Q: What chemical problem does this site pose?

A: The target, a CBS domain-containing protein from Ignicoccus, presents a hydrophobic, mostly helical surface bordered by arginines and glutamates. A binder has to cover the nonpolar part while accommodating those charges. All structures and effects here are computed, and none comes from a binding measurement.

Q: The target sequence is: MVRGIAVREVMSTPVAVIDADASIREAAKKMNELGIGSLVVVKDGEIVGIVTERDLVRAIAEGADLDAPVSTIMSEEVYAVAPETSVLKALEMMRMHGVRHLPVVNENDELLGIVSLRDLAFAVAAEMVMKRLLEMLREELEEI

The starting minibinder, which lays two helices on the site, is: MKEKLSFTEIAKRFSELFESFKKRLDKVIDDDDDDDDDDDDAFDALYQFAEDLDDFFEEVEKPFLQ

Co-folded model of the target and the binder:
Amino acid sequence: MVRGIAVREVMSTPVAVIDADASIREAAKKMNELGIGSLVVVKDGEIVGIVTERDLVRAIAEGADLDAPVSTIMSEEVYAVAPETSVLKALEMMRMHGVRHLPVVNENDELLGIVSLRDLAFAVAAEMVMKRLLEMLREELEEI
Amino acid sequence: MKEKLSFTEIAKRFSELFESFKKRLDKVIDDDDDDDDDDDDAFDALYQFAEDLDDFFEEVEKPFLQ
Repeated sequence: MVRGIAVREVMSTPVAVIDADASIREAAKKMNELGIGSLVVVKDGEIVGIVTERDLVRAIAEGADLDAPVSTIMSEEVYAVAPETSVLKALEMMRMHGVRHLPVVNENDELLGIVSLRDLAFAVAAEMVMKRLLEMLREELEEI
Repeated sequence: MKEKLSFTEIAKRFSELFESFKKRLDKVIDDDDDDDDDDDDAFDALYQFAEDLDDFFEEVEKPFLQ
């Protein structure tokens, strides 16, 4: 029996983080250096937000001071998932909450990784193909 | 009664469906900076892929289910 893909199988690790008091400029530099589109914002060891390339673009368009803290432009509505959460459920959470990234945390709220909309969509599509192929093989074997 | 597709032909058709999905998803995600419903477009791409799979699945399995 094939199990569904869990977010821990597709999440990015190690997770890229930035301190809430770091500047917008530092966040942009870190995204560029790592080739990534988002950072988990932390303060005092706790997840307090997510900052994305879209947030940076919006901030620039609004004339933000690049030396201001990244916390001034971050998304504070953080929706986390457990590592065993299915990729389909995680993708549906992104749609429900209008977010494109979900931190992955364990039972102790420890940050394990992050998943993106693109990665989840590809994983769900791959899962659909696998499920259809297995159903075809099963029905073929069970017809007498 | 339709002809059976070989495993290679089935795999090729699924690969083509998946590549079509990837192209639709990449277009939605990569190039739109004023689309305030980007997430809905990604779900639409996934829904279209699911429908294409169902259509292909029906064509491949129809002779075996009757």

Each variant alters the parent sequence, the best binder design so far. What comes of glutamine in place of Lys4, valine in place of Asp26 and isoleucine in place of Ala50?

A: The modelled interaction gets weaker, with no reliable pose. In the parent, Lys4 and Asp26 form salt bridges with the target's Glu140 and Arg118, which neutral side chains cannot do. Isoleucine might also crowd target Met128.

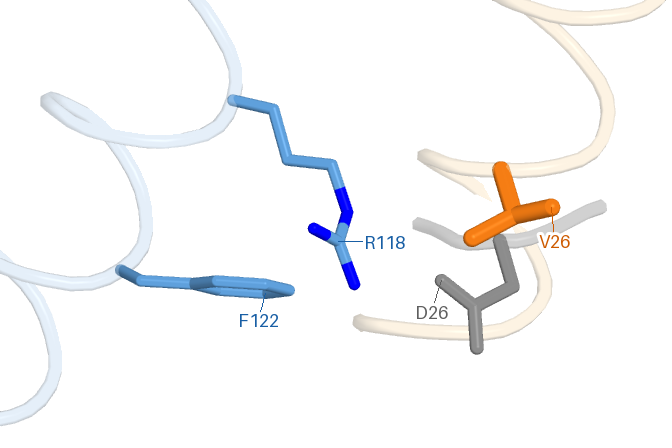
Valine in place of Asp26 near target Arg118 and Phe122, with the old side chain gray, the new one orange and target residues blue. The close-ups each come from a single predicted structure, whose polar contacts are dashed; the description keeps to bonds found in a majority of the models.

Q: What about phenylalanine in place of Asp32, arginine in place of Asp39 and tyrosine in place of Asp54?

A: This variant is less likely to bind, by the model, and its placement is uncertain. Asp32 has no steady contact, but Asp39 and Asp54 pair with target Arg100 and Arg132. Both pairings are forfeited, and Arg39 may face a like charge.

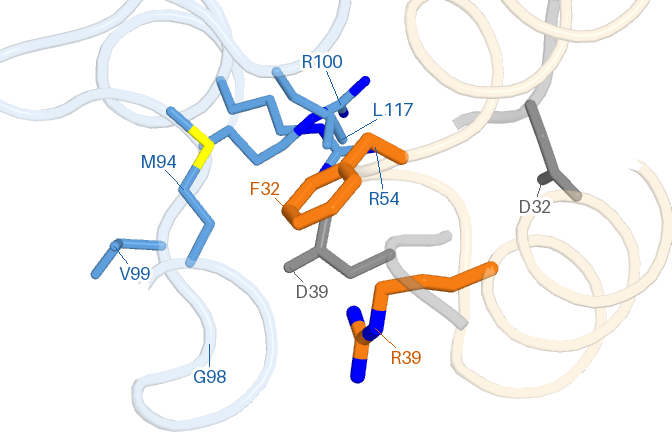
Arginine in place of Asp39 and phenylalanine in place of Asp32, overlaid on the parent's pose, with target Arg54, Arg100 and Leu117.

Q: And leucine in place of Asp30, leucine in place of Phe49 and tyrosine in place of Glu61?

A: Predicted binding is about the same, so the parent stays. Leu30 finds no partner, and Leu49 keeps target Ala125 and Met128 but loses Val129. Tyr61 rests on target Met136, removing a like charge near target Glu139. Gains and losses may cancel.

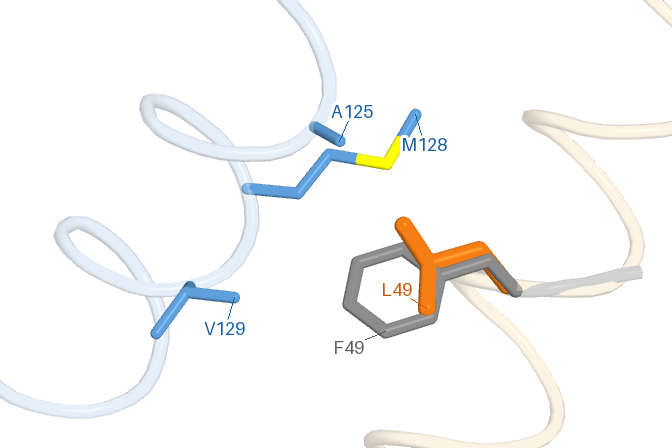
Leucine in place of Phe49, with target Ala125, Met128 and Val129.

Q: Phenylalanine in place of Leu53, tryptophan in place of Phe57 and arginine in place of Glu61?

A: The model sees little difference, and the parent is retained. Arg61 pairs with target Glu139. Both larger rings reach target Leu133, but the binder's Phe14 loses that residue and Ile10 loses target Met136, so the bulk may just displace existing packing.

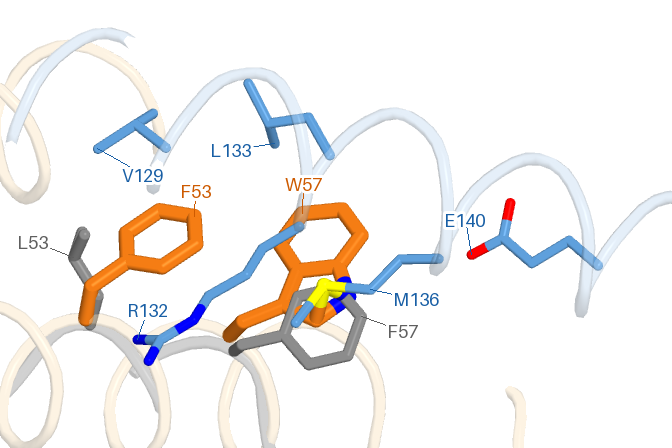
Phenylalanine in place of Leu53 and tryptophan in place of Phe57, the parent overlaid on the new pose, with target Arg132, Leu133 and Met136.

Q: How about valine in place of both Phe21 and Ile29?

A: The pair is predicted to destabilize the complex, and no dependable pose emerges. Phe21 covers target Ala121, Phe122 and Ala125, while Ile29 lies against target Leu117 and Arg118. Valine may be too short at either position.

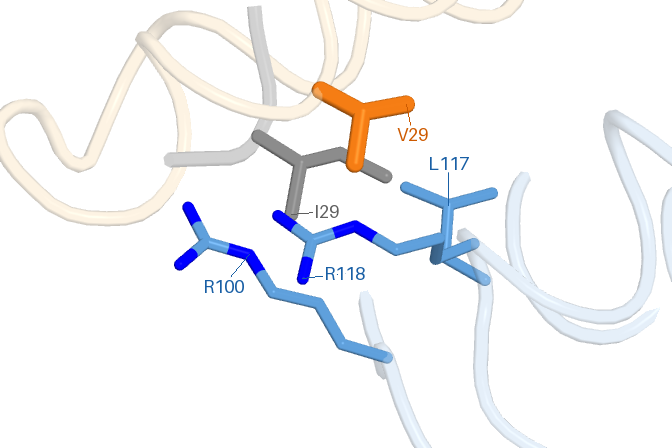
Valine in place of Ile29, with target Arg100, Leu117 and Arg118.

Q: Valine in place of Asp54, alone?

A: The modelled interaction gets weaker and the pose becomes uncertain. Valine cannot reproduce the salt bridge to target Arg132. As this is the only replacement, that charge pair probably matters.

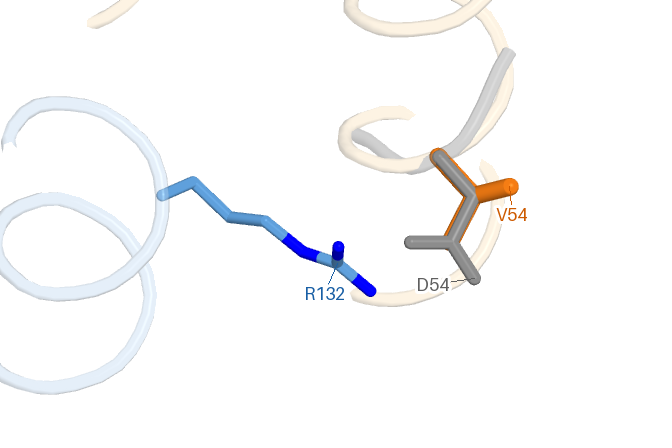
Valine in place of Asp54, with target Arg132.

Q: Arginine in place of Glu61, alone?

A: This variant is more likely to bind, by the model, and becomes the parent sequence. A like charge beside target Glu139 turns into a salt bridge, and the binder's Phe7 and Ala11 settle against target Leu133. The larger rings that accompanied Arg61 earlier may have masked its benefit.

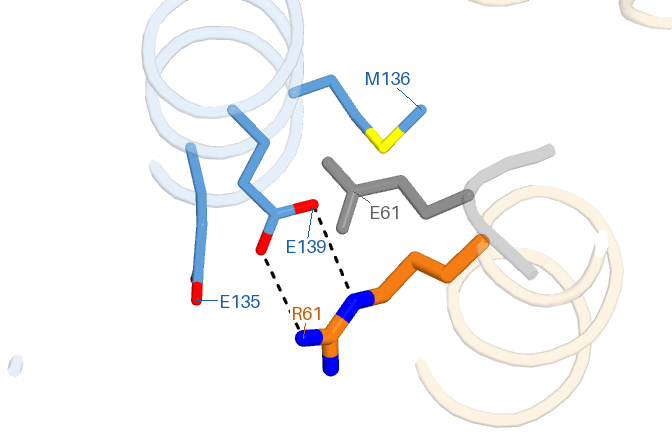
Arginine in place of Glu61, with target Glu135, Met136 and Glu139.

Q: Methionine in place of Phe7 and isoleucine in place of Leu46?

A: Predicted binding hardly changes, and neither is kept. Position 7 moves from target Leu133 to Met136 and Leu137. Position 46 trades target Val124, Ala125 and Met128 for Leu91 and Ala121. One set of nonpolar contacts seems to substitute for another.

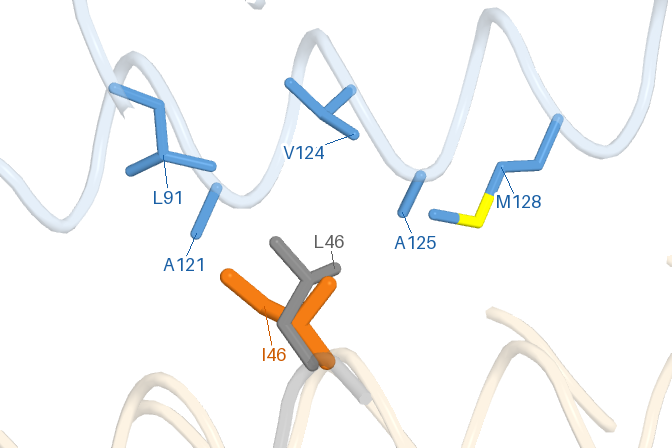
Isoleucine in place of Leu46, with target Leu91, Ala121, Val124, Ala125 and Met128.

Q: What follows from leucine in place of Ile29 and methionine in place of Phe57?

A: The modelled interaction gets stronger, and both are carried forward. Leu29 still meets target Arg118. Met57 keeps target Arg132 and Met136 but leaves Glu135, which now pairs with the binder's Arg61. Flexible methionine may make room for that bridge, though Leu29 could also contribute.

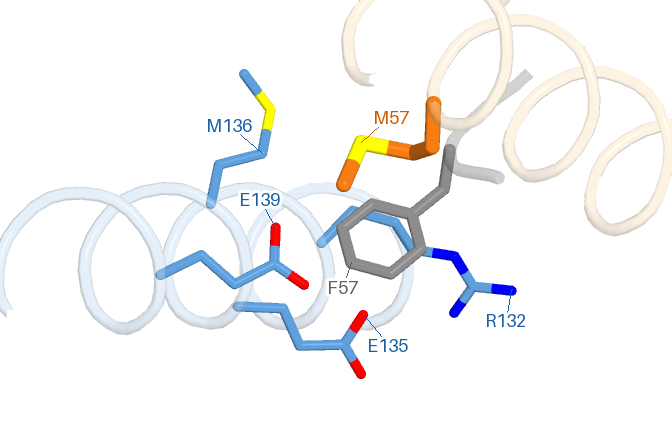
Methionine in place of Phe57, with target Arg132, Glu135, Met136 and Glu139.

Q: Aspartate in place of Phe43?

A: It is predicted to destabilize the complex. Asp43 gains a salt bridge to target Arg95 but gives up the ring's packing against that residue and Leu91. The binder's Asp39 also loses its bridge to target Arg100. Nonpolar cover appears worth more here than a charge pair.

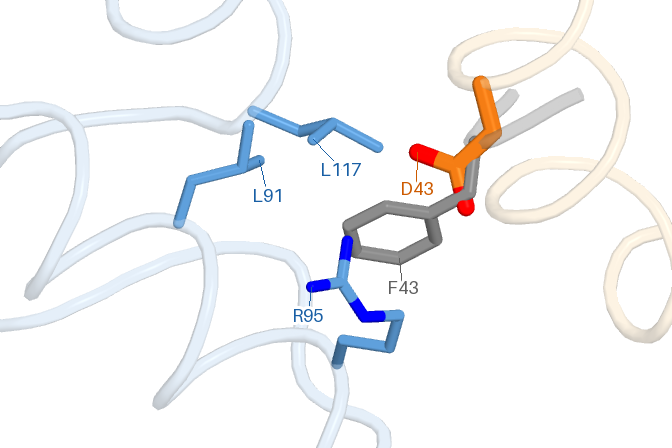
Aspartate in place of Phe43, with target Leu91, Arg95 and Leu117.

Q: Phenylalanine in place of Ala42, with isoleucine in place of both Ala50 and Met57?

A: This variant is far less likely to bind, by the model, and has no trustworthy pose. The alanines sit by target Leu117 and Met128, where larger groups may not fit. Branched isoleucine may also follow target Arg132 and Met136 less easily than methionine. These effects cannot be separated.

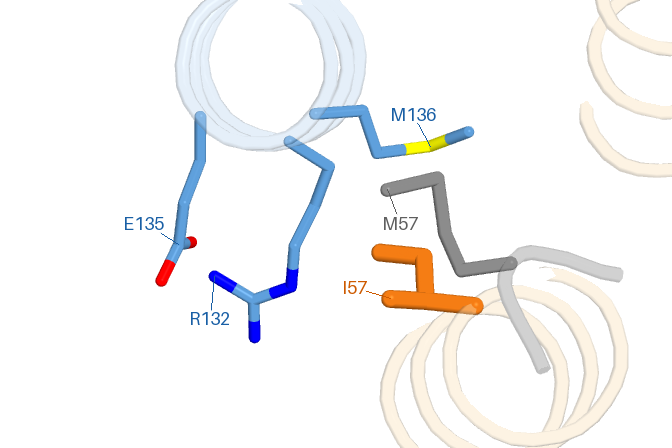
Isoleucine in place of Met57, with target Arg132, Glu135 and Met136.

Q: Tryptophan in place of Asp39 and valine in place of Leu53?

A: The modelled interaction gets weaker. Trp39 spreads over target Met94, Arg95, Arg100 and Leu117 and hydrogen-bonds to the Val99 backbone, but the salt bridge to Arg100 goes. Val53 loses target Met128 and Val129, a central gap that may outweigh the added contact.

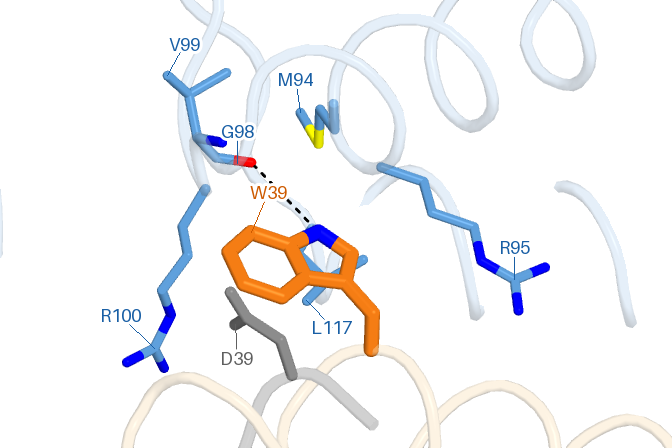
Tryptophan in place of Asp39, with target Met94, Arg95, Val99, Arg100 and Leu117.

Q: Methionine in place of Phe18, serine in place of Asp26 and tyrosine in place of Arg61?

A: Together they are predicted to destabilize the complex. Met18 lets go of target Ala125, and Ser26 of target Arg118. Tyr61 lies on target Leu133 and Met136 instead of pairing with Glu135 and Glu139. The lost salt bridges are a plausible cause.

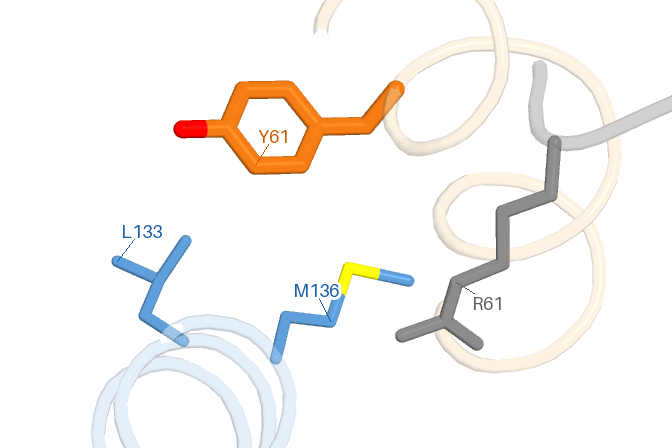
Tyrosine in place of Arg61, the parent overlaid on the new pose, with target Leu133 and Met136.

Q: Glutamine in place of Asp30, phenylalanine in place of Leu46 and asparagine in place of Tyr47?

A: By the model, binding becomes less likely. Gln30 drops the parent's salt bridge to target Arg118, and Asn47 the hydrogen bond to target Arg95. Phe46 loses target Ala125, while the binder's Phe49 and Ala50 leave target Met128, hinting that the ring disturbs nearby packing.

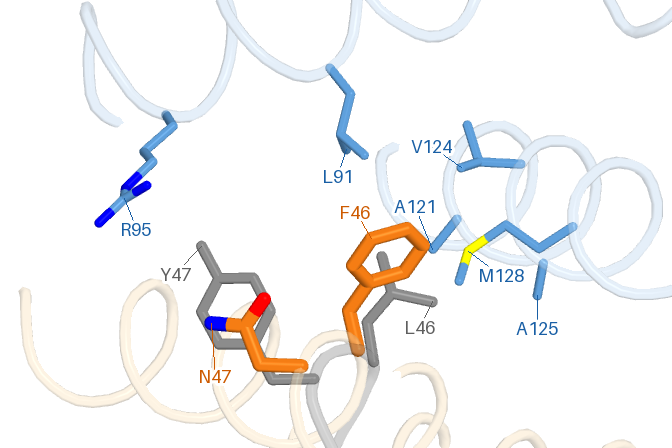
Phenylalanine in place of Leu46 and asparagine in place of Tyr47, with target Arg95, Val124, Ala125 and Met128.

Q: Isoleucine in place of Leu25, alanine in place of Asp38 and aspartate in place of Tyr47?

A: These are predicted to stabilize the complex, and all enter the parent sequence. Ile25 keeps target Ala121 and Phe122 but loses Arg118. Position 38 only grazes the target before and after, and Asp47 gives up target Arg95. Although the binder's Phe18 regains target Ala126, the contacts do not really explain the gain.

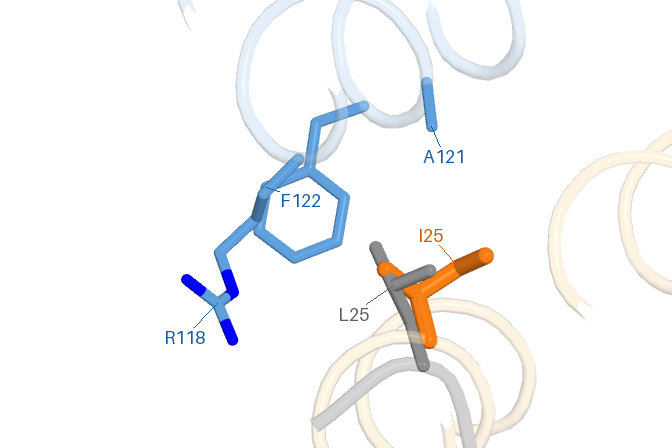
Isoleucine in place of Leu25, with target Arg118, Ala121 and Phe122.

Q: Arginine in place of Lys27, glycine in place of Asp35 and proline in place of Asp39?

A: The modelled interaction gets stronger, and all are kept. Positions 27 and 35 make no lasting target contact either way. Pro39 exchanges the bridge to target Arg100 for packing against Met94, Arg95 and Leu117, and the binder's Ala38, Asp40 and Ala42 gain contacts. Proline often suits the start of a helix and may help seat this one, though its effect is not isolated.

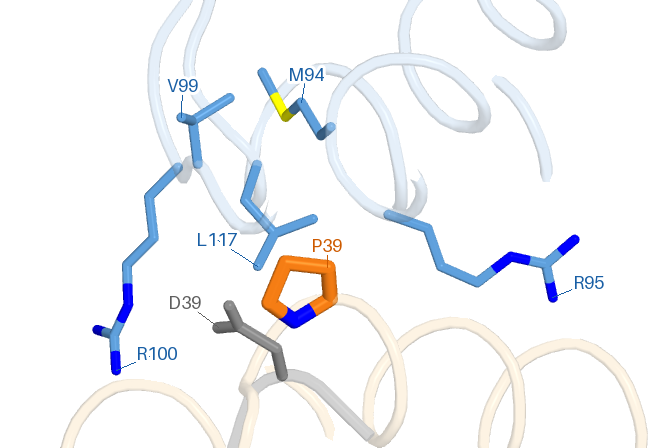
Proline in place of Asp39, with target Met94, Arg95, Arg100 and Leu117.

Q: Valine in place of Phe21, asparagine in place of Pro39 and phenylalanine in place of Met57?

A: The variant is less likely to bind, by the model. Val21 merely brushes target Ala125, losing Ala121 and Phe122. Asn39 hydrogen-bonds to target Arg100 but leaves Met94 and Arg95, and Phe57 again touches target Glu135. Lost packing is the likeliest explanation.

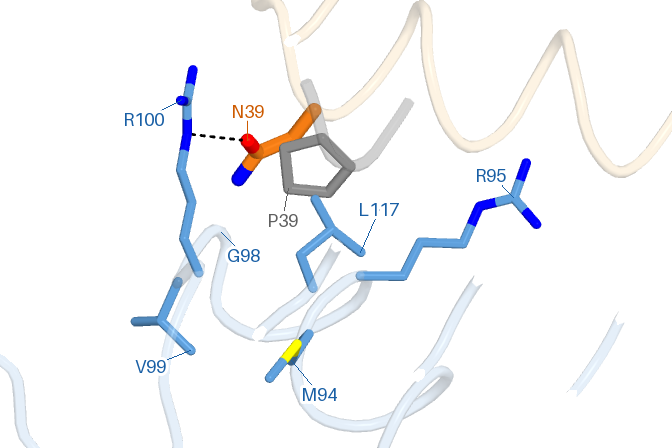
Asparagine in place of Pro39, with target Met94, Arg95, Arg100 and Leu117.

Q: Which design is best overall?

A: The one that adds Arg27, Gly35 and Pro39 to the retained Ile25, Leu29, Ala38, Asp47, Met57 and Arg61. Its predicted interface is confident, and it is far more likely to bind than the start, by the model.

Its sequence is: MKEKLSFTEIAKRFSELFESFKKRIDRVLDDDDDGDDAPDDAFDALDQFAEDLDDFMEEVRKPFLQ

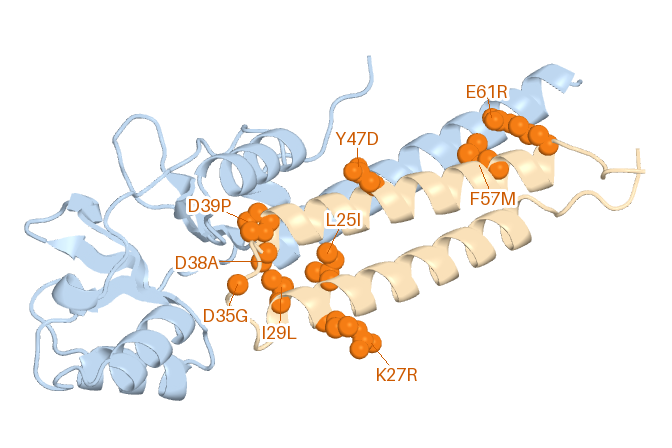
The final complex, with the target pale blue, the binder pale orange and side chains that differ from the start as orange spheres.

Q: What does this target want from a binder?

A: The predictions favor broad nonpolar cover. The binder's Phe14, Phe18, Phe21, Leu46, Phe49 and Leu53 blanket the target helix from Ala121 to Met136, and Phe43 covers target Leu91 and Arg95. Around these, they favor binder Asp54 against target Arg132, binder Arg61 against target Glu135 and Glu139, and probably binder Asp26 against target Arg118.

Evidence from combined replacements more tentatively supports proline at binder position 39, methionine at 57 and small residues at 42 and 50. The predictions argue against shrinking 21 or 53 to valine, trading the ring at 43 for an acid, removing the charge at 54, or placing an acid opposite the target's glutamates.